# Mutating a minibinder against a phage tail assembly protein

The target was a phage tail assembly protein from Nitratidesulfovibrio.

Target sequence: MEPKILKLKHPVGSGETAITELEFKGPLKGKHMKGVPAYGSLICMEHILMVGGRLCNQPPSVMNELQAEDMQAAIAITSGFLEGGPTIGQPPSE

Starting binder: GKPVTFKDIIAVMARAYAILRENGASKAMIPLSNPNFVVLEIPKVKDPEARAELERLKRMLKRMIKQYIRQQ

The two are predicted to dock like this:
């Protein structure tokens, strides 16, 4: 899956080190899923946000500071990578 | 009607999650196999308007998951 870029409406941090965009890079790998249940149909928003942070190489301290619109957008992009995976993104009754 | 997709469910969950986070809560999870186990951390939210919106979103999620399961 091609990388996805999210331009943040509300950058995280300030000054020269502010995060102004997130680049989500696939494919989804085991390292992105560490500590995240991959057991079928359970959806936990905190876990999706954590996977999103790993796909864009940002720590929880950055992802948890995203304002609502940016957080929703990051979750949406991450769900696209998860839906492409056979374990988490698949419908329960394949 | 229009089919309910995984992305539709995630979008509604993300909105609920954002409201929870703005109100000092964070637990938002669902098992797609059983709509009766939708979990939003509503009791931790003090603002009555936020609680009402979360209850509305919870009802919407249960309906969407039920439809999603039927489509599979």
């Amino acid at each position: 899956m091609e990388p996805k870029i999210l331009k943040l409406k509300h950058p995280v941090g300030s000054g020269e080190t502010a995060i102004t965009e997130l680049e989500f890079k696939g494919p989804l790998k085991g390292k992105h899923m560490k500590g995240v249940p991959a057991y079928g149909s359970l959806i936990c928003m905190e876990h999706i946000l954590m996977v999103g942070g790993r796909l864009c190489n940002q720590p929880p301290s950055v992802m948890n500071e995203l304002q609502a619109e940016d957080m929703q957008a990051a979750i949406a992009i991450t769900s696209g990578f998860l839906e492409g995976g056979p374990t988490i993104g698949q419908p329960p009754s394949e | 009607g229009k089919p309910v997709t995984f992305k539709d469910i995630i979008a509604v969950m993300a909105r609920a999650y954002a409201i929870l986070r703005e109100n000092g809560a964070s637990k938002a999870m669902i098992p797609l196999s059983n709509p009766n186990f939708v979990v939003l951390e509503i009791p931790k939210v003090k603002d009555p308007e936020a609680r009402a919106e979360l209850e509305r979103l919870k009802r919407m999620l249960k309906r969407m998951i039920k439809q999603y399961i039927r489509q599979q």

All structures and binding effects were computed from modelled interfaces, not measured.

## A14K and L32F

Binder A14, in the first helix, touched target Q72 and I75, while loop residue L32 touched target S41 and I43. Predicted binding went down sharply, and no reliable pose emerged. Lysine may have been too large for alanine's place, but either mutation could have been responsible.

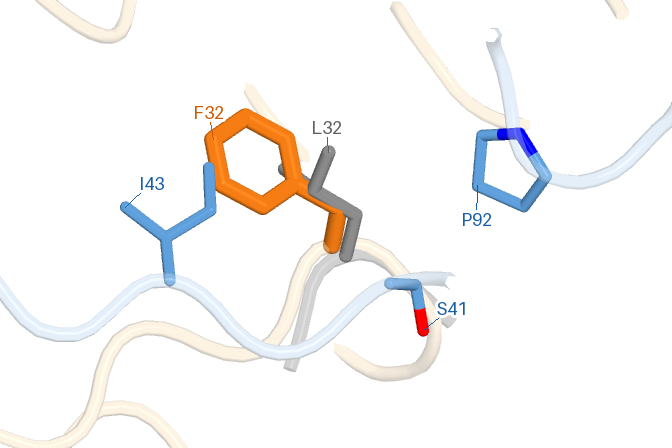
L32F laid onto the earlier pose, with the old side chain gray, the new one orange, and target S41, I43 and P92 blue. Throughout, dashed lines are the polar contacts of just the one model drawn; the text counts only contacts that most of the models share.

## R15E and I30L

Binder R15 grazed target Q72, and strand residue I30 shared a backbone hydrogen bond with target I43. With these mutations, the binder was predicted to grip worse. Its placement was uncertain, so contacts could not implicate either the charge reversal or the altered branching.

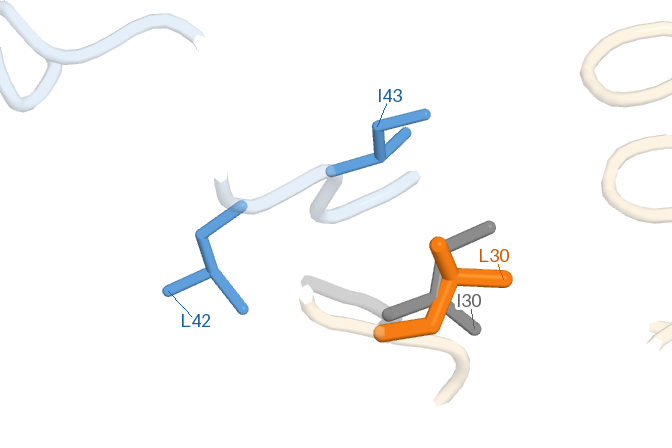
I30L beside target L42 and I43.

## R21K and P31V

Binder R21, in the first helix, hydrogen-bonded twice to target N64, and strand residue P31 rested against target L42. For this mutant, predicted binding got far worse, with no dependable pose. Lysine may have failed to reproduce arginine's bonds, though the effect of P31V could not be separated.

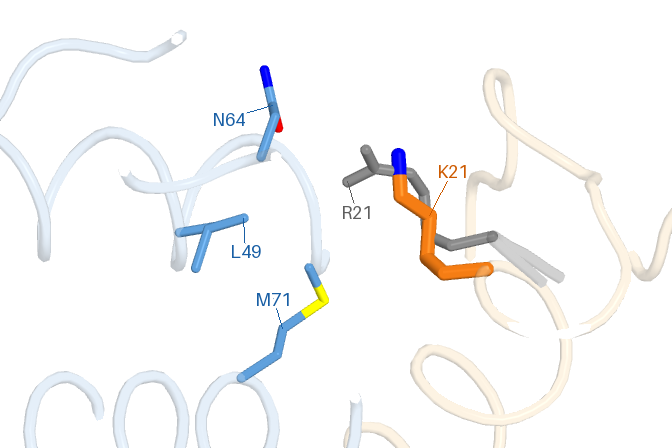
R21K with target L49, N64 and M71.

## R15K and Y17N

Binder R15 only brushed target Q72, whereas Y17, on the same helix, lay against target M45, M71 and I75. The predicted consequence for complex formation was a large loss. The mutant could not be placed reliably; small, polar asparagine probably left that hydrophobic patch uncovered.

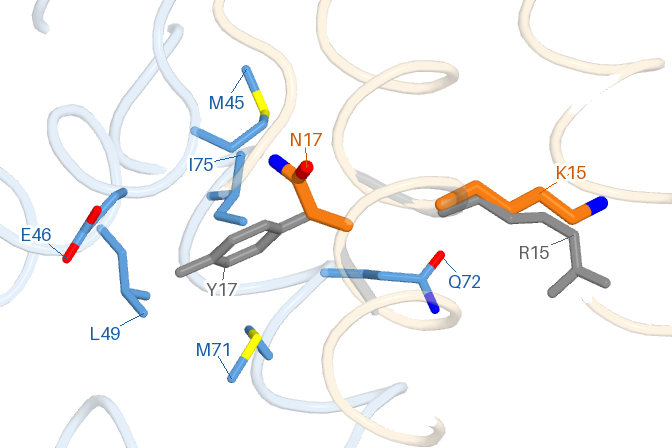
Y17N and R15K laid onto the earlier pose, near target M45, M71, Q72 and I75.

## R15K and I30W

Binder R15 sat at the edge of target Q72, and I30 lay along target I43. These mutations made for a far better predicted binder, which became the incumbent. K15 packed against target Q72, while W30 kept the backbone bond and also reached target I88. The added hydrophobic contact may have helped, but neither mutation was tested alone.

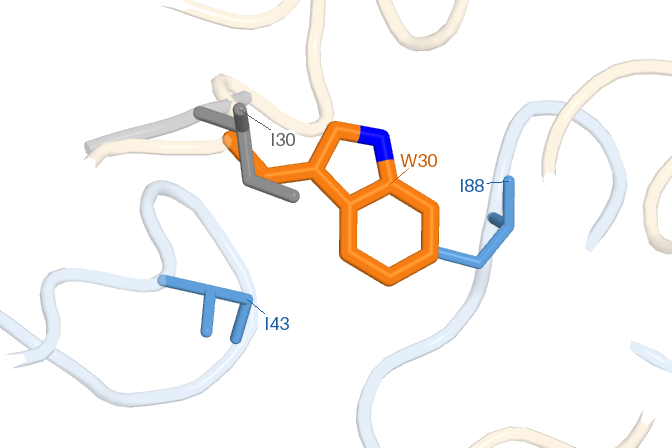
I30W with target I43 and I88.

## M13L, K15E and W30I

Binder M13 and K15, in the first helix, touched target M45 and Q72 respectively, and W30 met target I43 and I88. The mutant showed a large loss of predicted affinity and had no trustworthy pose. Shortening methionine, reversing a charge and removing the ring could each have contributed.

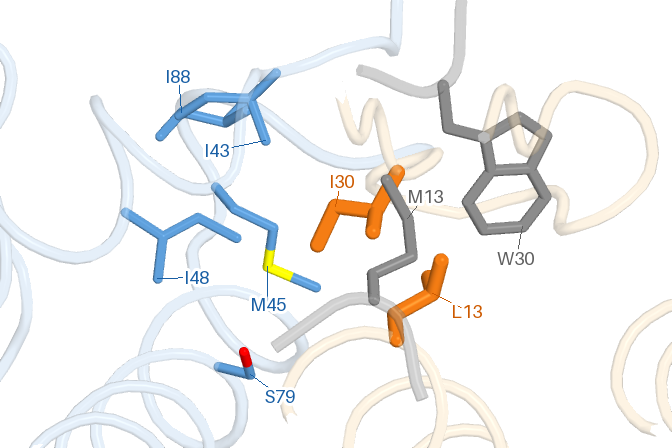
W30I and M13L among target I43, M45, I48, S79 and I88.

## Y17F, A18T and E55L

Binder Y17 covered target M45, E46, M71 and I75, and A18 touched target A68. E55, in the binder's second helix, had no lasting contact. Predicted binding went up, and all three mutations were carried forward.

F17 kept tyrosine's partners, and L55 still made no steady contact. T18 added packing against target M71 and Q72 and a hydrogen bond to the latter, a plausible but unisolated source of the gain. Elsewhere, binder F6 reached target I88, while K15 loosened from target Q72.

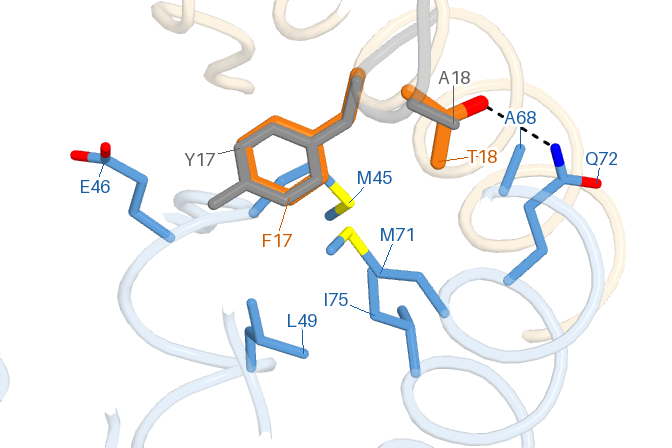
Y17F and A18T facing target M45, A68, M71, Q72 and I75.

## T18L and R21K

Binder T18 hydrogen-bonded to target Q72, and R21 to target N64. With both replaced, the binder was expected to grip far worse. L18 kept threonine's packing and K21 still touched target M71, but the hydrogen bonds at both positions vanished. This end of the helix apparently needed polar pairing as well as packing.

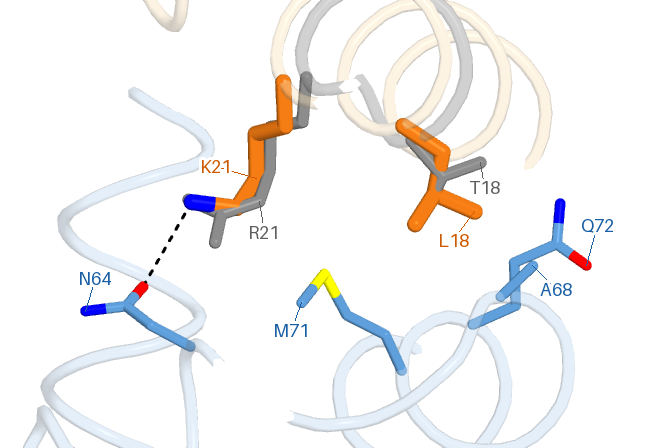
T18L and R21K with target N64, A68, M71 and Q72.

## E22I and L32F

Binder E22, in the first helix, grazed target A68. L32 touched target G40, S41, I43 and I88 and shared a backbone bond with that serine. Here, predicted binding got much worse.

I22 made no stable contact. F32 reached target Q90, P91 and P92 but lost target I88 and the backbone bond, suggesting that the ring displaced the binder's loop.

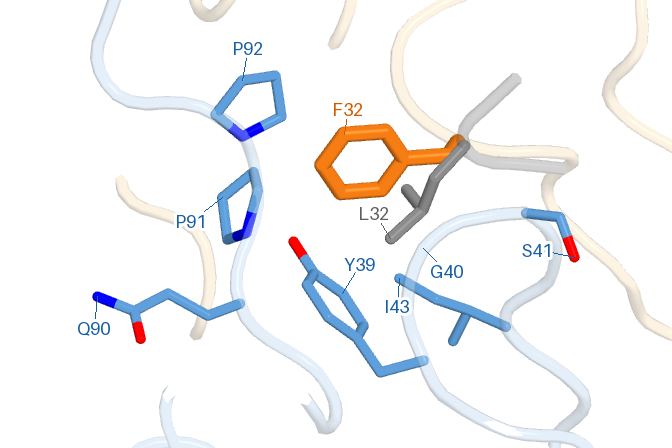
L32F among target G40, S41, I43, Q90, P91 and P92.

## F17Y and W30L

Binder F17 covered the patch around target M45, and W30 paired with target I43. The computed effect on complex formation was a loss. Both new residues kept the same partners. Elsewhere, binder I10 and M29 each lost a contact, while F6 and S33 each gained one, so the contacts offered no clear explanation.

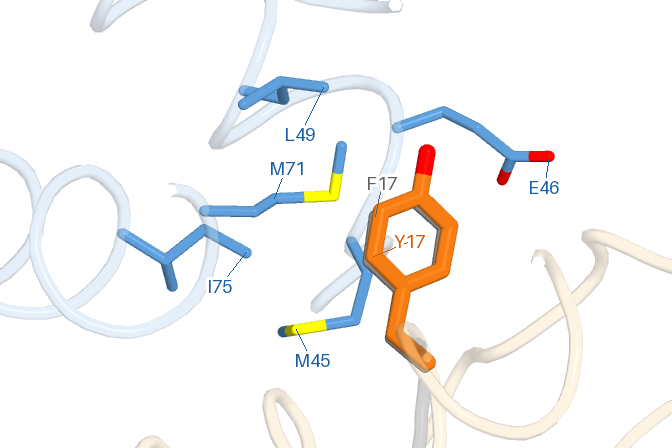
F17Y with target M45, E46, L49, M71 and I75.

## E22A, A28E and P35F

Binder strand residue A28 nestled against target M45, bonded backbone to backbone. E22 skimmed target A68, and loop residue P35 had no steady partner. These mutations made for a far worse predicted binder, without a credible pose. Glutamate at 28 may have crowded the strand pairing or repelled target E46, although the other mutations could also have mattered.

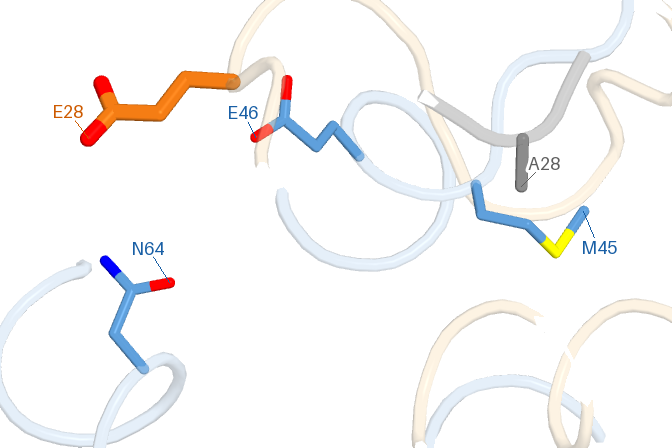
A28E laid onto the earlier pose, near target M45, E46 and N64.

## W30I and P31D

On the binder's strand, W30 touched target I43 and P31 touched target L42. The mutant gained predicted affinity and became the incumbent.

I30 preserved the packing and backbone bond, while D31 and binder S33 formed hydrogen bonds to target S41. Binder F6 shifted from target I43 and I88 to S79 and L82. The new polar bonds may have made tryptophan's bulk unnecessary, though the two mutations were not separated.

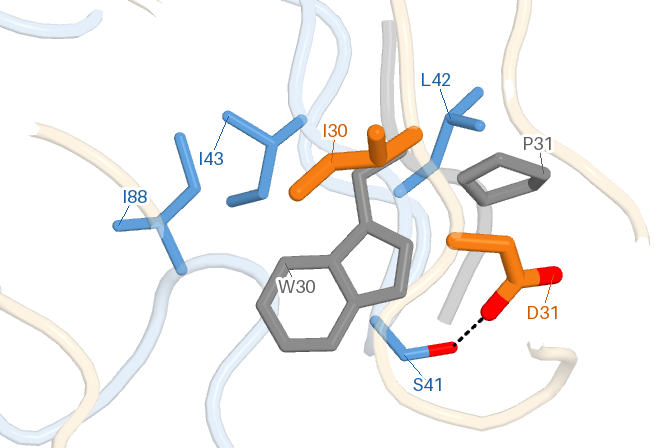
W30I and P31D with target S41, L42, I43 and I88.

## I10W and I30L

Binder I10, in the first helix, touched target S79, and I30 lay against target I43. Predicted binding fell steeply. L30 kept isoleucine's contacts, and W10 added target I43, M45, I48, I75 and L82, but binder F6 lost target S79. Tryptophan may have overfilled the space: touching more residues need not mean fitting better.

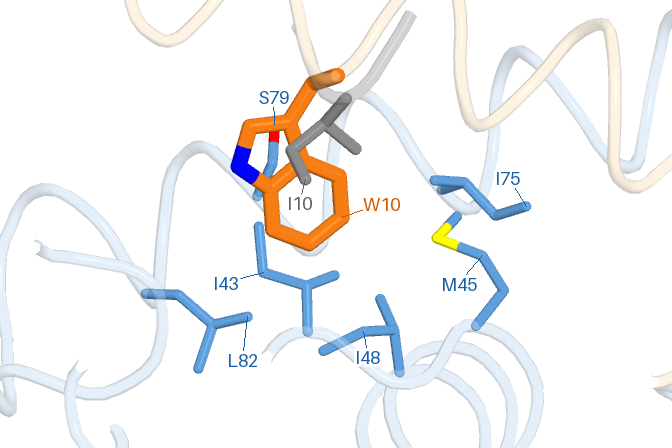
I10W among target I43, M45, I48, I75, S79 and L82.

## K15E, F17Y and P43D

Binder K15 brushed target Q72, F17 touched target M45, E46, L49, M71 and I75, and loop residue P43 had no persistent contact. With these mutations, the predicted grip was about the same, and the incumbent stayed. E15 and D43 remained peripheral, which probably explained their tolerance. Y17 lost target L49 and I75 without an evident net cost.

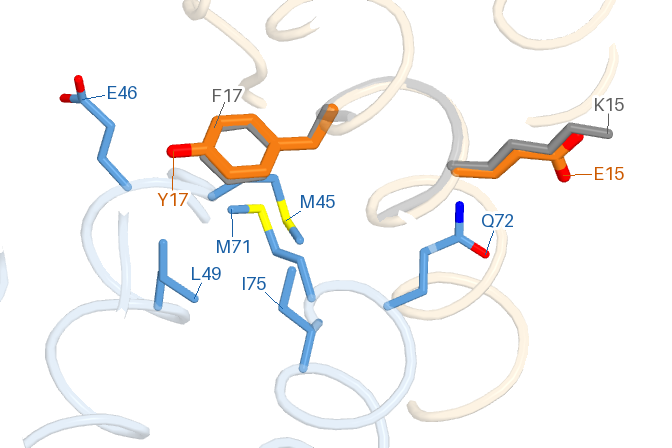
F17Y and K15E with target M45, L49, M71, Q72 and I75.

## F17Y and S26Y

Binder F17 covered the same hydrophobic patch, and loop residue S26 hydrogen-bonded to target E46. When it came to this pair, predicted binding stayed about where it was, and neither mutation was kept. Y17 retained target M45, E46 and M71, while Y26 only grazed target E46. The serine's bond therefore seemed dispensable.

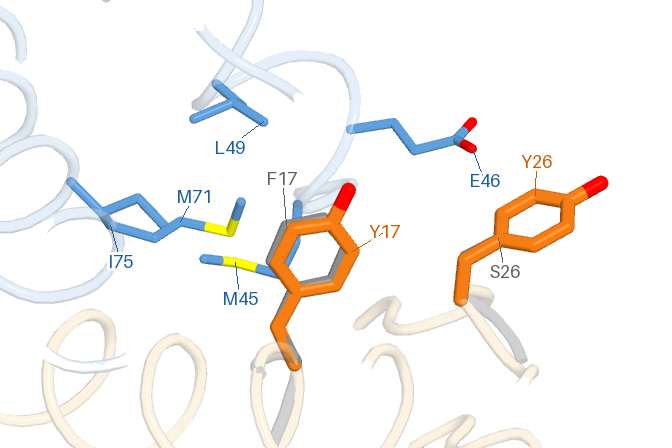
F17Y and S26Y near target M45, E46, L49, M71 and I75.

## F6E, F17M and R21D

Along the binder's first helix, F6 touched target S79, L82 and E83, F17 covered the patch around target M45, and R21 bonded to target N64. The predicted result for complex formation was a heavy loss. E6 touched only target I43, M17 lost target L49 and I75, and D21 lost arginine's hydrogen bonds. The helix had probably been weakened at several anchors at once.

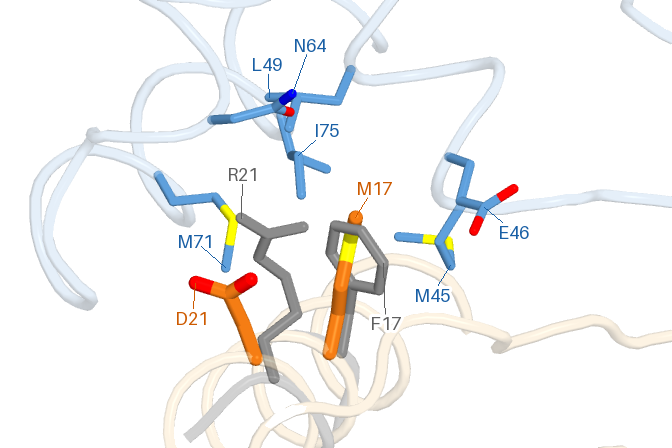
F17M and R21D with target M45, L49, N64, M71 and I75.

## The resulting design and what the predictions favored

The best design was the incumbent formed by W30I and P31D, predicted to bind far better than the start. It carried R15K, Y17F, A18T, P31D and E55L, with position 30 back at isoleucine.

Final binder: GKPVTFKDIIAVMAKAFTILRENGASKAMIDLSNPNFVVLEIPKVKDPEARAELLRLKRMLKRMIKQYIRQQ

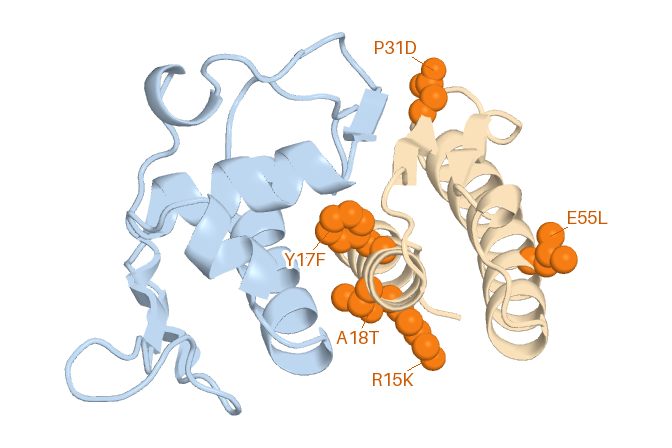
The final complex, with the target pale blue, the binder pale orange and side chains that differ from the start as orange spheres.

On the binder's first helix, the predictions favored hydrophobic packing alongside hydrogen bonds. Position 17 suited an aromatic ring over target M45 and M71, with phenylalanine retained and tyrosine comparable in the final background. The favored designs kept F6, I10, M13 and a small A14, with T18 bonding to target Q72 and R21 to target N64.

Along the binder's strand and following loop, they favored backbone pairing with target M45, I43 and S41, through alanine at 28, isoleucine or tryptophan at 30 depending on context, and leucine at 32. Aspartate at 31 supplied a further bond to target S41.

The predictions disfavored mutants with charges at binder positions 6, 14 or 28, bulky rings at 10 or 32, leucine at 18 or 30, a nonaromatic residue at 17, or a replacement for R21. Because every mutant combined changes, these preferences remained inferences, best supported where the same position fared poorly with different partners.